Scientist: Our target is a bacterial addiction module antidote protein of the HigA family, or possibly one domain of it. The site is a largely helical surface with hydrophobic side chains bordered by polar ones, and the starting design is a 65-residue minibinder with three helices.

Target: MDKELADIHPGEILFEDFLKPMNLSAYKLAKDTKIDPKRISDIVHGRRAISVDTALRFSQYFGNSAEFWLNIQNHFDLEQKKKELKKELKEIRRFIPIEKAS

Starting binder: PPKYWFLFNLMQAAETSKDKEELKKKYEELQKEFVKIFPGISEESIKKFFEEMDKVLEEYLKELQ

The predicted pose of the binder on its target:
Amino acid sequence: MDKELADIHPGEILFEDFLKPMNLSAYKLAKDTKIDPKRISDIVHGRRAISVDTALRFSQYFGNSAEFWLNIQNHFDLEQKKKELKKELKEIRRFIPIEKAS
Amino acid sequence: PPKYWFLFNLMQAAETSKDKEELKKKYEELQKEFVKIFPGISEESIKKFFEEMDKVLEEYLKELQ
């Protein structure tokens, strides 16, 4: 159901959904949000996560919620970590409450 | 059109909705927000995009009460 969202980096979403259709350069985005251009470049190229500070600035600039930016970052991080920890997570036993003796 | 923005928000709406009525309501609000945030998209492209998203909504609705 969410297969199109699997493994997509937040920087790709920023580029494909915002920068590209709005004819907005990474440099102009950086200038208008007062974020270091290197940080914007790193985000777009998948080398840097979207921080809370950046999410708030993007929210003010684009008019969407800061939560959107943080949630797409969370989703990406969670999916990547699930892959890394697949074996380890399977070794954690589910908590089972003690049954009342009959 | 900004499909990832829409798809991600729709997924979250489905995950947080208790029943079909709540999800349908959130979907309508999402469509309104989309037009407001992305005003440069032609009406024809929006209509075609929403027809595609209606199909995604139907798949989520199957899993709710």

Colleague: Everything we say about structures and binding comes from computational prediction rather than measurement. Each round is compared with the parent, the best design up to that point.

Scientist: After E59→D, in the binder's third helix, does it bind more or less avidly?

Colleague: Apparently neither; predicted binding looks unchanged. E59 rests against target M1, while the shorter aspartate keeps the charge but finds no steady partner. That contact seems dispensable, and the parent stays.

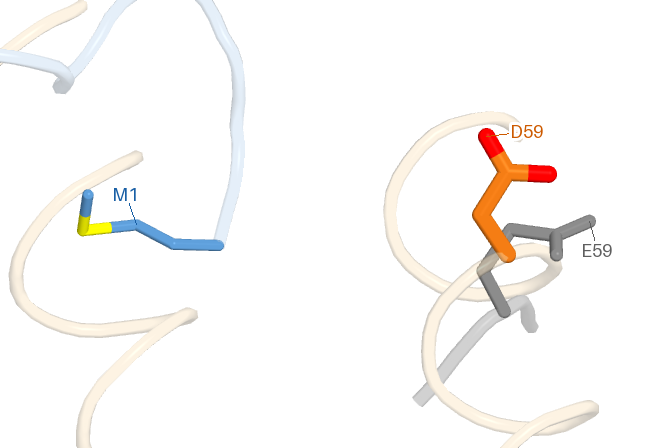
E59→D near target M1, with the old side chain in gray, the new one in orange and target residues in blue. Each close-up shows one of several predicted models, with close polar atoms joined by dashes; only those that persist from model to model count as bonds in the text.

Scientist: Does Q12→F, in the first helix, leave affinity intact?

Colleague: No, predicted affinity actually increases. Glutamine touches only target N71, whereas phenylalanine also reaches I72, and a ring against that nonpolar side chain probably buries more hydrophobic surface. Nearby, binder F8 trades target F68 and N71 for I13, and binder N9 picks up F68. This becomes the parent.

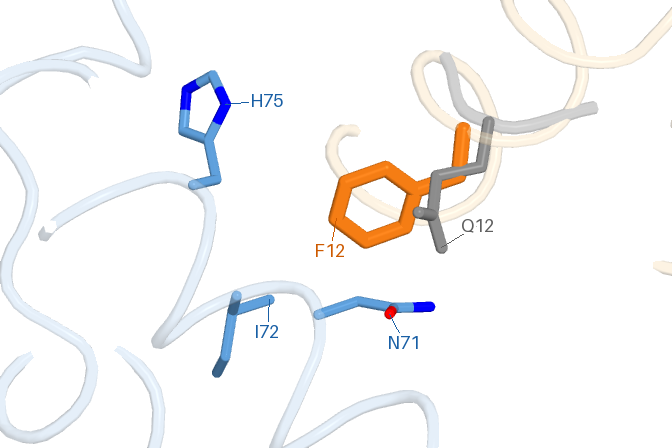
Q12→F with target N71, I72 and H75.

Scientist: Suppose we introduce K3→R, at the start of that helix. What happens to binding?

Colleague: Predicted binding stays put. In this parent, lysine only grazes target D17. Arginine forms a salt bridge with target E4, while binder M11 loses touch with target D2. Exposed charge pairs compete with water, which may explain the lack of benefit. We keep lysine.

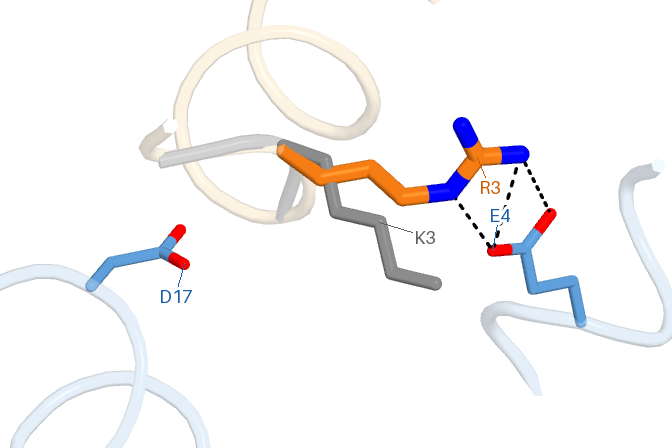
K3→R with target E4 and D17.

Scientist: Is the F6→V + K36→R variant a stronger or weaker binder than the parent?

Colleague: Stronger, by prediction, and both replacements carry forward. Position 6, in the first helix, has no steady target contact with either residue. K36, in the second, has none either, but arginine's guanidinium group can donate several hydrogen bonds, and R36 makes one to the backbone of target G63. That is a plausible cause, though neither replacement is tested alone.

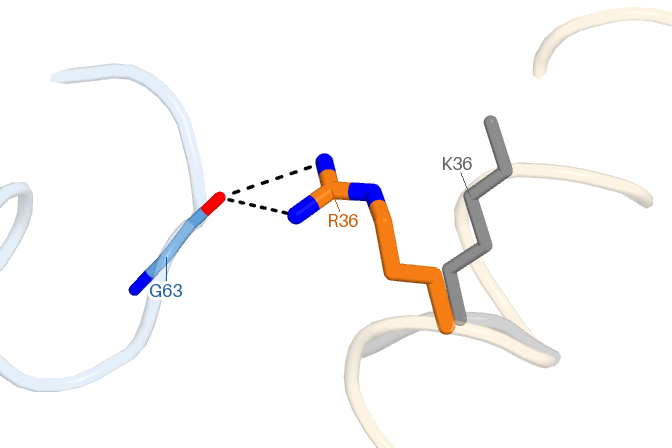
K36→R with target G63.

Scientist: Give a verdict on F38→Y, in the loop after the second helix: tighter, looser or the same?

Colleague: Looser, the predictions say, so F38 stays. Phenylalanine lies against target F18 and M22. Tyrosine keeps M22, contacts D17 and hydrogen-bonds to its backbone, but gives up F18. Binder Y4 also loses target E16. The new polar bond may not repay the lost packing in this parent.

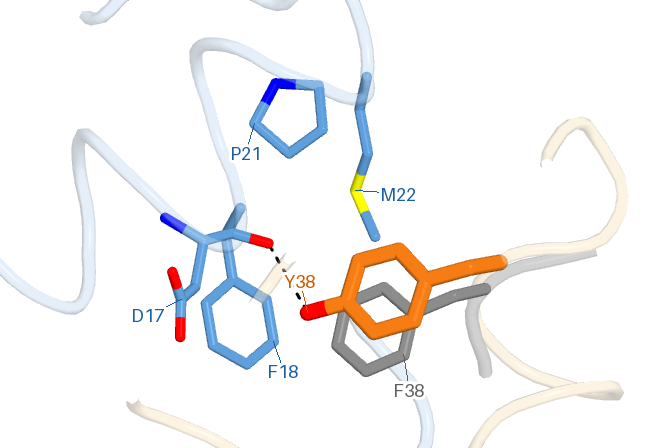
F38→Y with target D17, F18, P21 and M22.

Scientist: After K3→Y, is binding more or less avid?

Colleague: Neither, it seems from the model. The glancing contact with target D17 becomes a backbone hydrogen bond, but the ring finds no steady packing. Losing the positive charge apparently matters little, and the parent is unchanged.

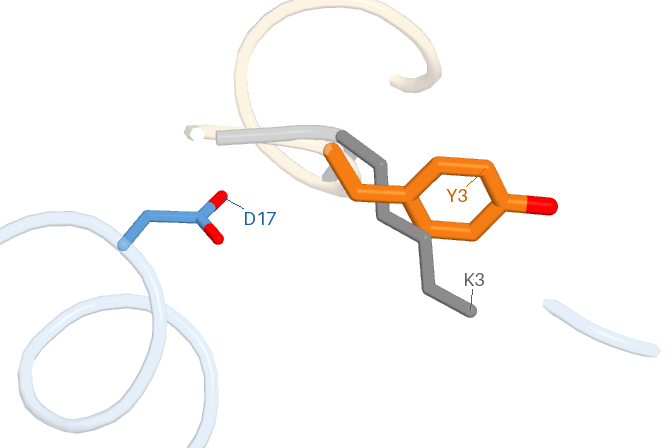
K3→Y with target D17.

Scientist: Does W5→F, in the first helix, leave affinity intact?

Colleague: No, computed affinity rises, giving a new parent. Phenylalanine preserves tryptophan's backbone hydrogen bond to target D17 and its packing against F18 and F68, and adds N64. Binder Y4 meanwhile exchanges target E16 for L5. The smaller ring may let this end of the helix settle more snugly.

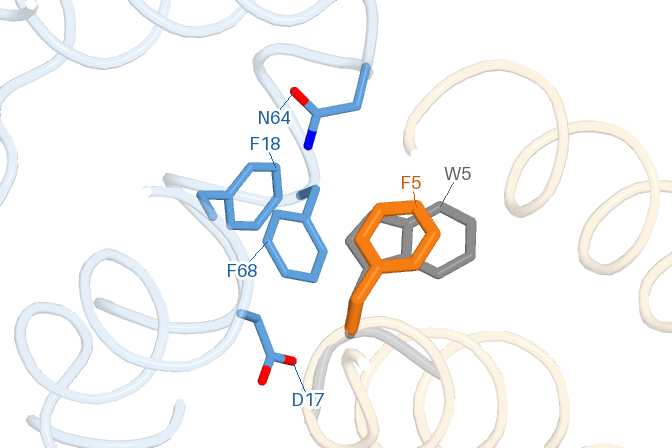
W5→F with target D17, F18, N64 and F68.

Scientist: What happens to binding if we introduce Y4→K + E33→H, in the first and second helices?

Colleague: Predicted binding decreases sharply, and we discard the pair. In the parent, Y4 covers target L5, I8, I13 and D17 and makes a backbone hydrogen bond to D17, while E33 only brushes N64 and S65. The variant has no reliable bound arrangement, so its contacts can't be described. I suspect a charged lysine is a poor substitute for a ring on that hydrophobic patch, but this round can't separate the two replacements.

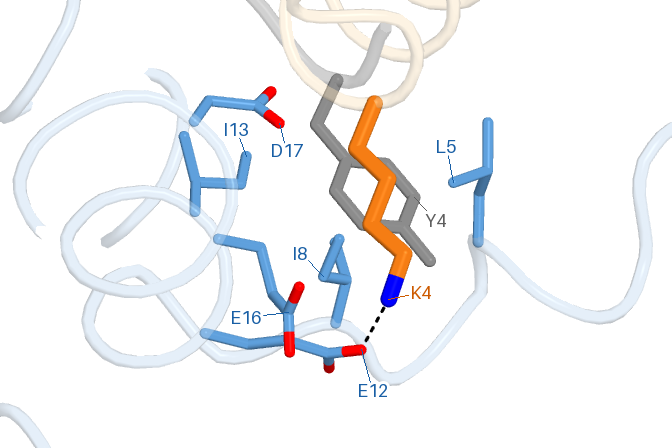
Y4→K with target L5, I8, E12, I13, E16 and D17.

Scientist: Is K3→Y + F8→S, both in the first helix, stronger or weaker than the parent?

Colleague: Far weaker, according to the model, so neither is kept. F8 nestles among target L5, I8, I13, I72 and H75, whereas the small, polar serine scarcely reaches the surface. Y3 hydrogen-bonds to target E4, but binder Y4 slips off L5. Since K3→Y alone was neutral in an earlier parent, the likely cause is the hydrophobic hollow that serine leaves unfilled.

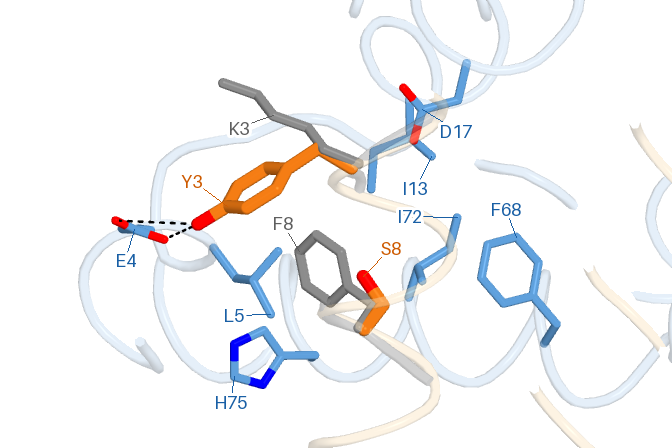
K3→Y + F8→S with target E4, L5, I13, D17, F68, I72 and H75.

Scientist: Your verdict on F38→Y, now that the parent carries F5: tighter, looser or the same?

Colleague: About the same, as modelled. Tyrosine again swaps target F18 for contact and a backbone hydrogen bond with D17, and this time binder F12 gains target H75. The cost of the swap may depend on its surroundings, but it helps in neither parent, so F38 remains.

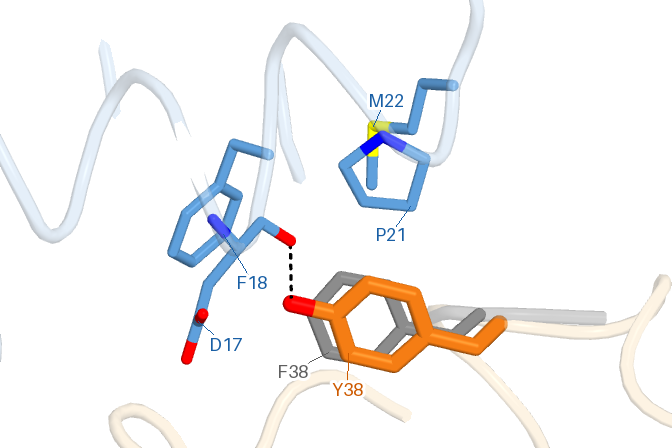
F38→Y with target D17, F18, P21 and M22.

Scientist: After E15→Q + V35→A, in the first and second helices, does it bind more or less avidly?

Colleague: Apparently neither; computed binding holds level. One replacement removes a charge and the other trims a side chain, but neither position steadily touches the target before or after. Binder Y4 loses target L5 without evident cost. The parent stands.

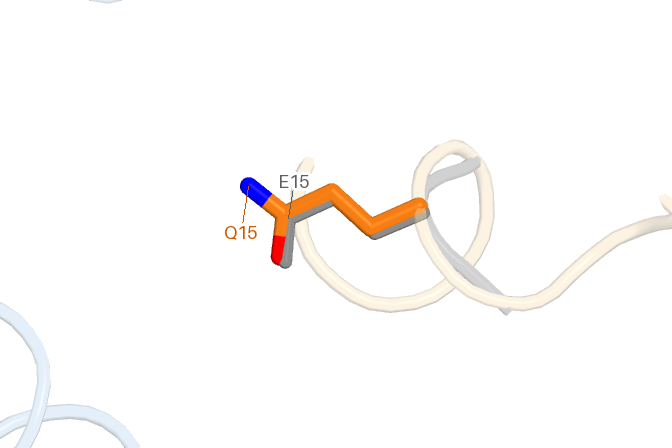
E15→Q, with no target residue close enough to be drawn.

Scientist: Does K3→R leave affinity intact in the current parent?

Colleague: Yes, predicted affinity is intact. Where lysine skims target D17, arginine makes a backbone hydrogen bond to it and a salt bridge with E4. Extra polar contacts at this edge again seem to buy nothing, and K3 stays.

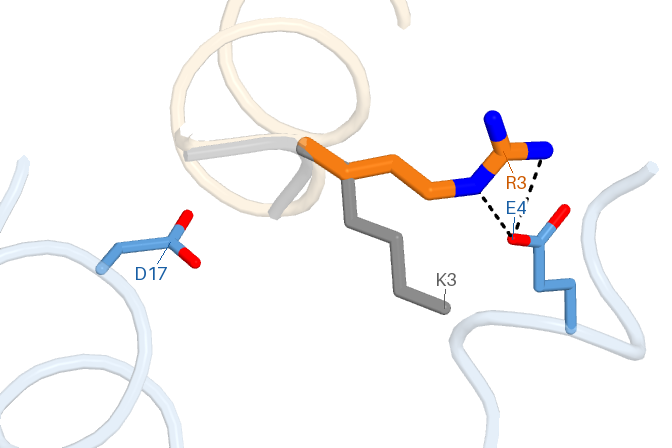
K3→R with target E4 and D17.

Scientist: Say we introduce F12→Q, restoring the starting residue. What happens to binding?

Colleague: It decreases in the prediction. The ring's packing on target N71 and I72 shrinks to a faint contact with N71, and binder N9 loses target F68. This mirrors the earlier gain and supports the idea that the spot rewards a hydrophobic ring. We keep F12.

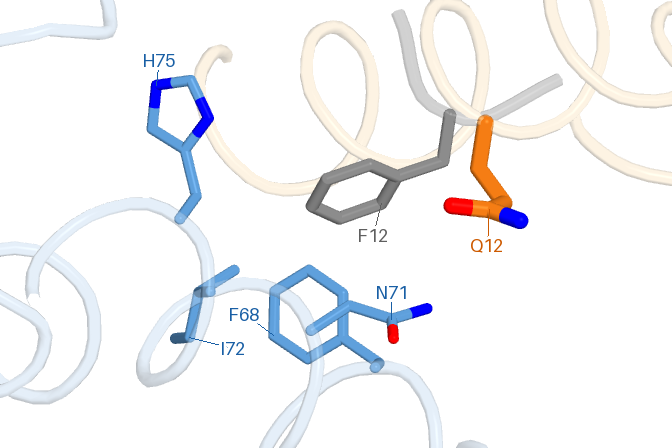
F12→Q with target F68, N71, I72 and H75.

Scientist: Is E33→H on its own stronger or weaker than the parent?

Colleague: Weaker, as computed, so E33 stays. Glutamate lightly touches target N64 and S65; histidine makes no steady contact, and binder F5 loses N64. Glutamate may help seat the binder against that polar loop, though such faint contacts explain little. The drop is smaller than with Y4→K included, suggesting that losing Y4 did additional harm.

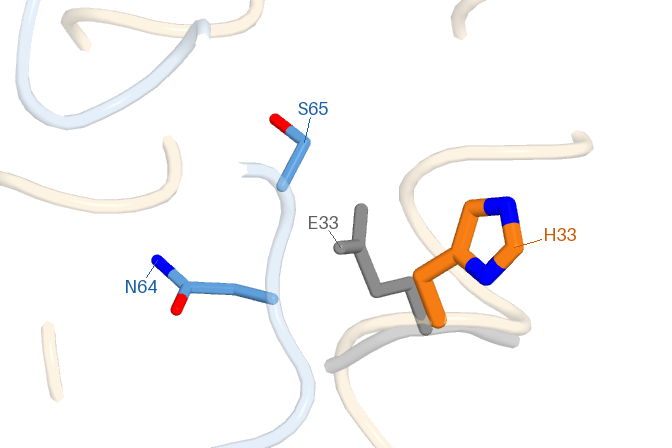
E33→H with target N64 and S65.

Scientist: And S45→D, in the third helix: tighter, looser or the same?

Colleague: The same, by prediction. Neither serine nor aspartate has a steady target partner, so the added charge probably just meets solvent. Binder Y4's contact with target L5 lapses, again harmlessly. We don't adopt it.

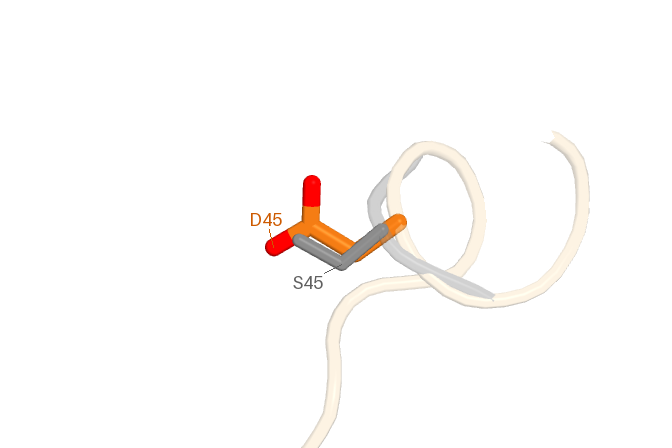
S45→D, with no target residue close enough to be drawn.

Scientist: After F5→Y + L7→W, both in the first helix, is binding more or less avid?

Colleague: Less avid, the model suggests, and the parent stands. Y5 keeps all of F5's contacts, while W7 holds target L5 but loses the M1 contact that leucine makes. Binder Y4 shifts from target L5 to E16, and binder F12 gains H75. A hydroxyl among nonpolar rings or the bulkier indole could be responsible; we can't tell which.

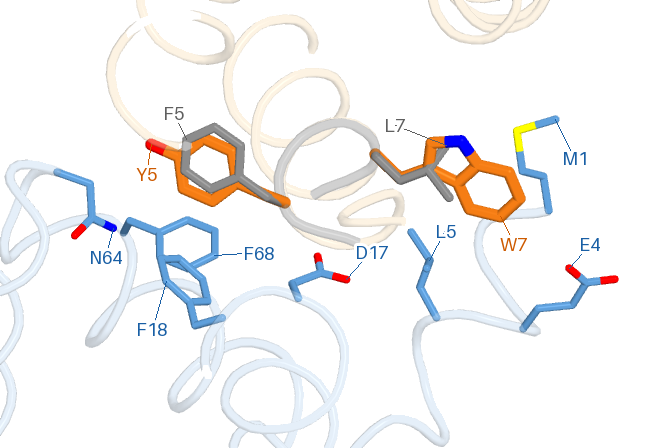
F5→Y + L7→W with target M1, E4, L5, D17, F18, N64 and F68.

Scientist: Does M11→Y, further along that helix, leave affinity intact?

Colleague: Yes, it is expected to hold. Methionine and tyrosine both lean on target H75, so the ring adds no new partner, and binder F8 loses target I8. Either side chain seems adequate there, and M11 stays.

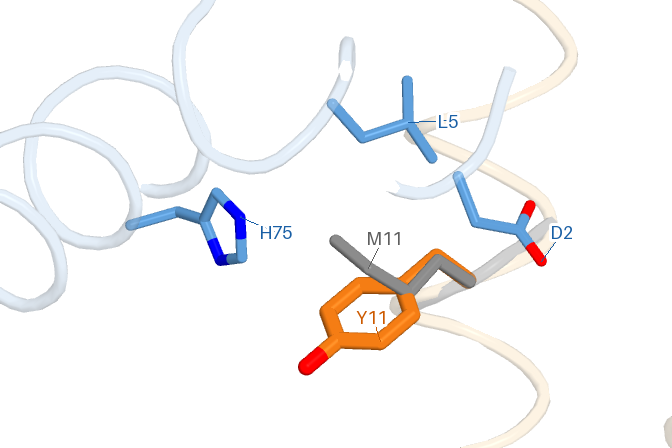
M11→Y with target D2, L5 and H75.

Scientist: What happens to binding with E33→K + Y60→W, in the second and third helices?

Colleague: Predicted binding decreases, so both are dropped. Y60 hydrogen-bonds to target D2, while tryptophan, lacking the hydroxyl, only rests against it. Lysine reverses the charge at 33 and loses the light contacts with target N64 and S65. Binder F5 loses N64, as it did with histidine at 33, and binder F8 loses target I8. Either replacement could contribute.

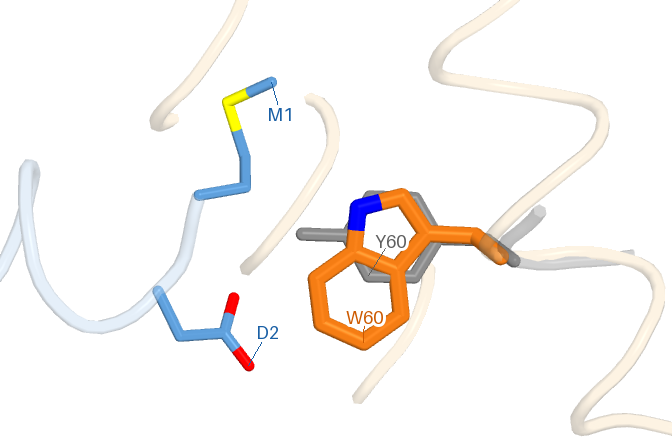
Y60→W with target M1 and D2.

Scientist: Is K25→R, in the second helix, stronger or weaker than the parent?

Colleague: Neither; it is predicted to be about on par. The charge is conserved, and neither residue steadily contacts the target. Binder F12 picks up target H75 without apparent benefit, and the parent is unchanged.

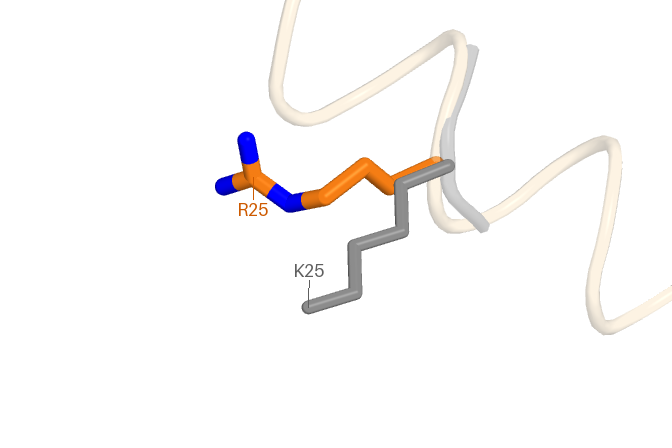
K25→R, with no target residue close enough to be drawn.

Scientist: Which design comes out best overall?

Colleague: The one carrying W5→F + F6→V + Q12→F + K36→R. It is predicted to bind far better than the start, with a confidently modelled interface.

Final binder: PPKYFVLFNLMFAAETSKDKEELKKKYEELQKEFVRIFPGISEESIKKFFEEMDKVLEEYLKELQ

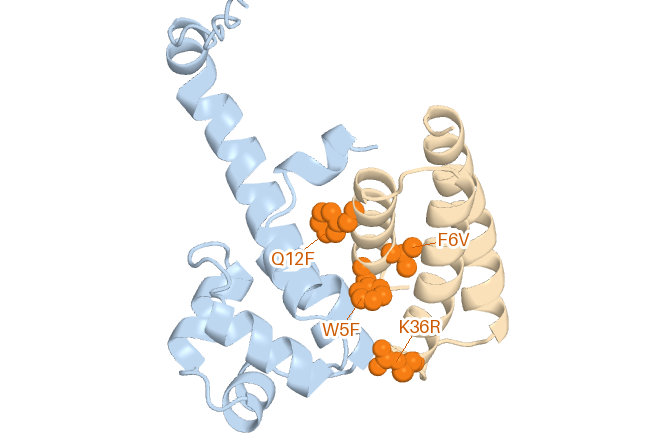
The whole final complex, with the target in pale blue, the binder in pale orange and side chains that differ from the start as orange spheres.

Scientist: So what does this target want from a binder?

Colleague: The predictions favor a first helix lined with aromatic side chains. Binder Y4 covers target L5, I8 and I13, and F8 fills the space among those residues, I72 and H75. At binder position 5, phenylalanine suits target F18 and F68 better than tryptophan, and at 12 it suits N71 and I72 better than glutamine. Binder L7, M11 and F38 extend the nonpolar contact.

Around that core, the favored design hydrogen-bonds through Y4 and F5 to target D17, through R36 to the backbone of target G63, and through Y60 to target D2, though none of these bonds is shown to matter on its own. It also keeps E33 beside the target's N64 loop.

The predictions argue against a small polar residue at binder position 8, glutamine at 12, histidine at 33 and probably lysine at 4 or 33. Tyrosine at 38 is neutral at best, and extra polar contacts at 3 bring no predicted gain.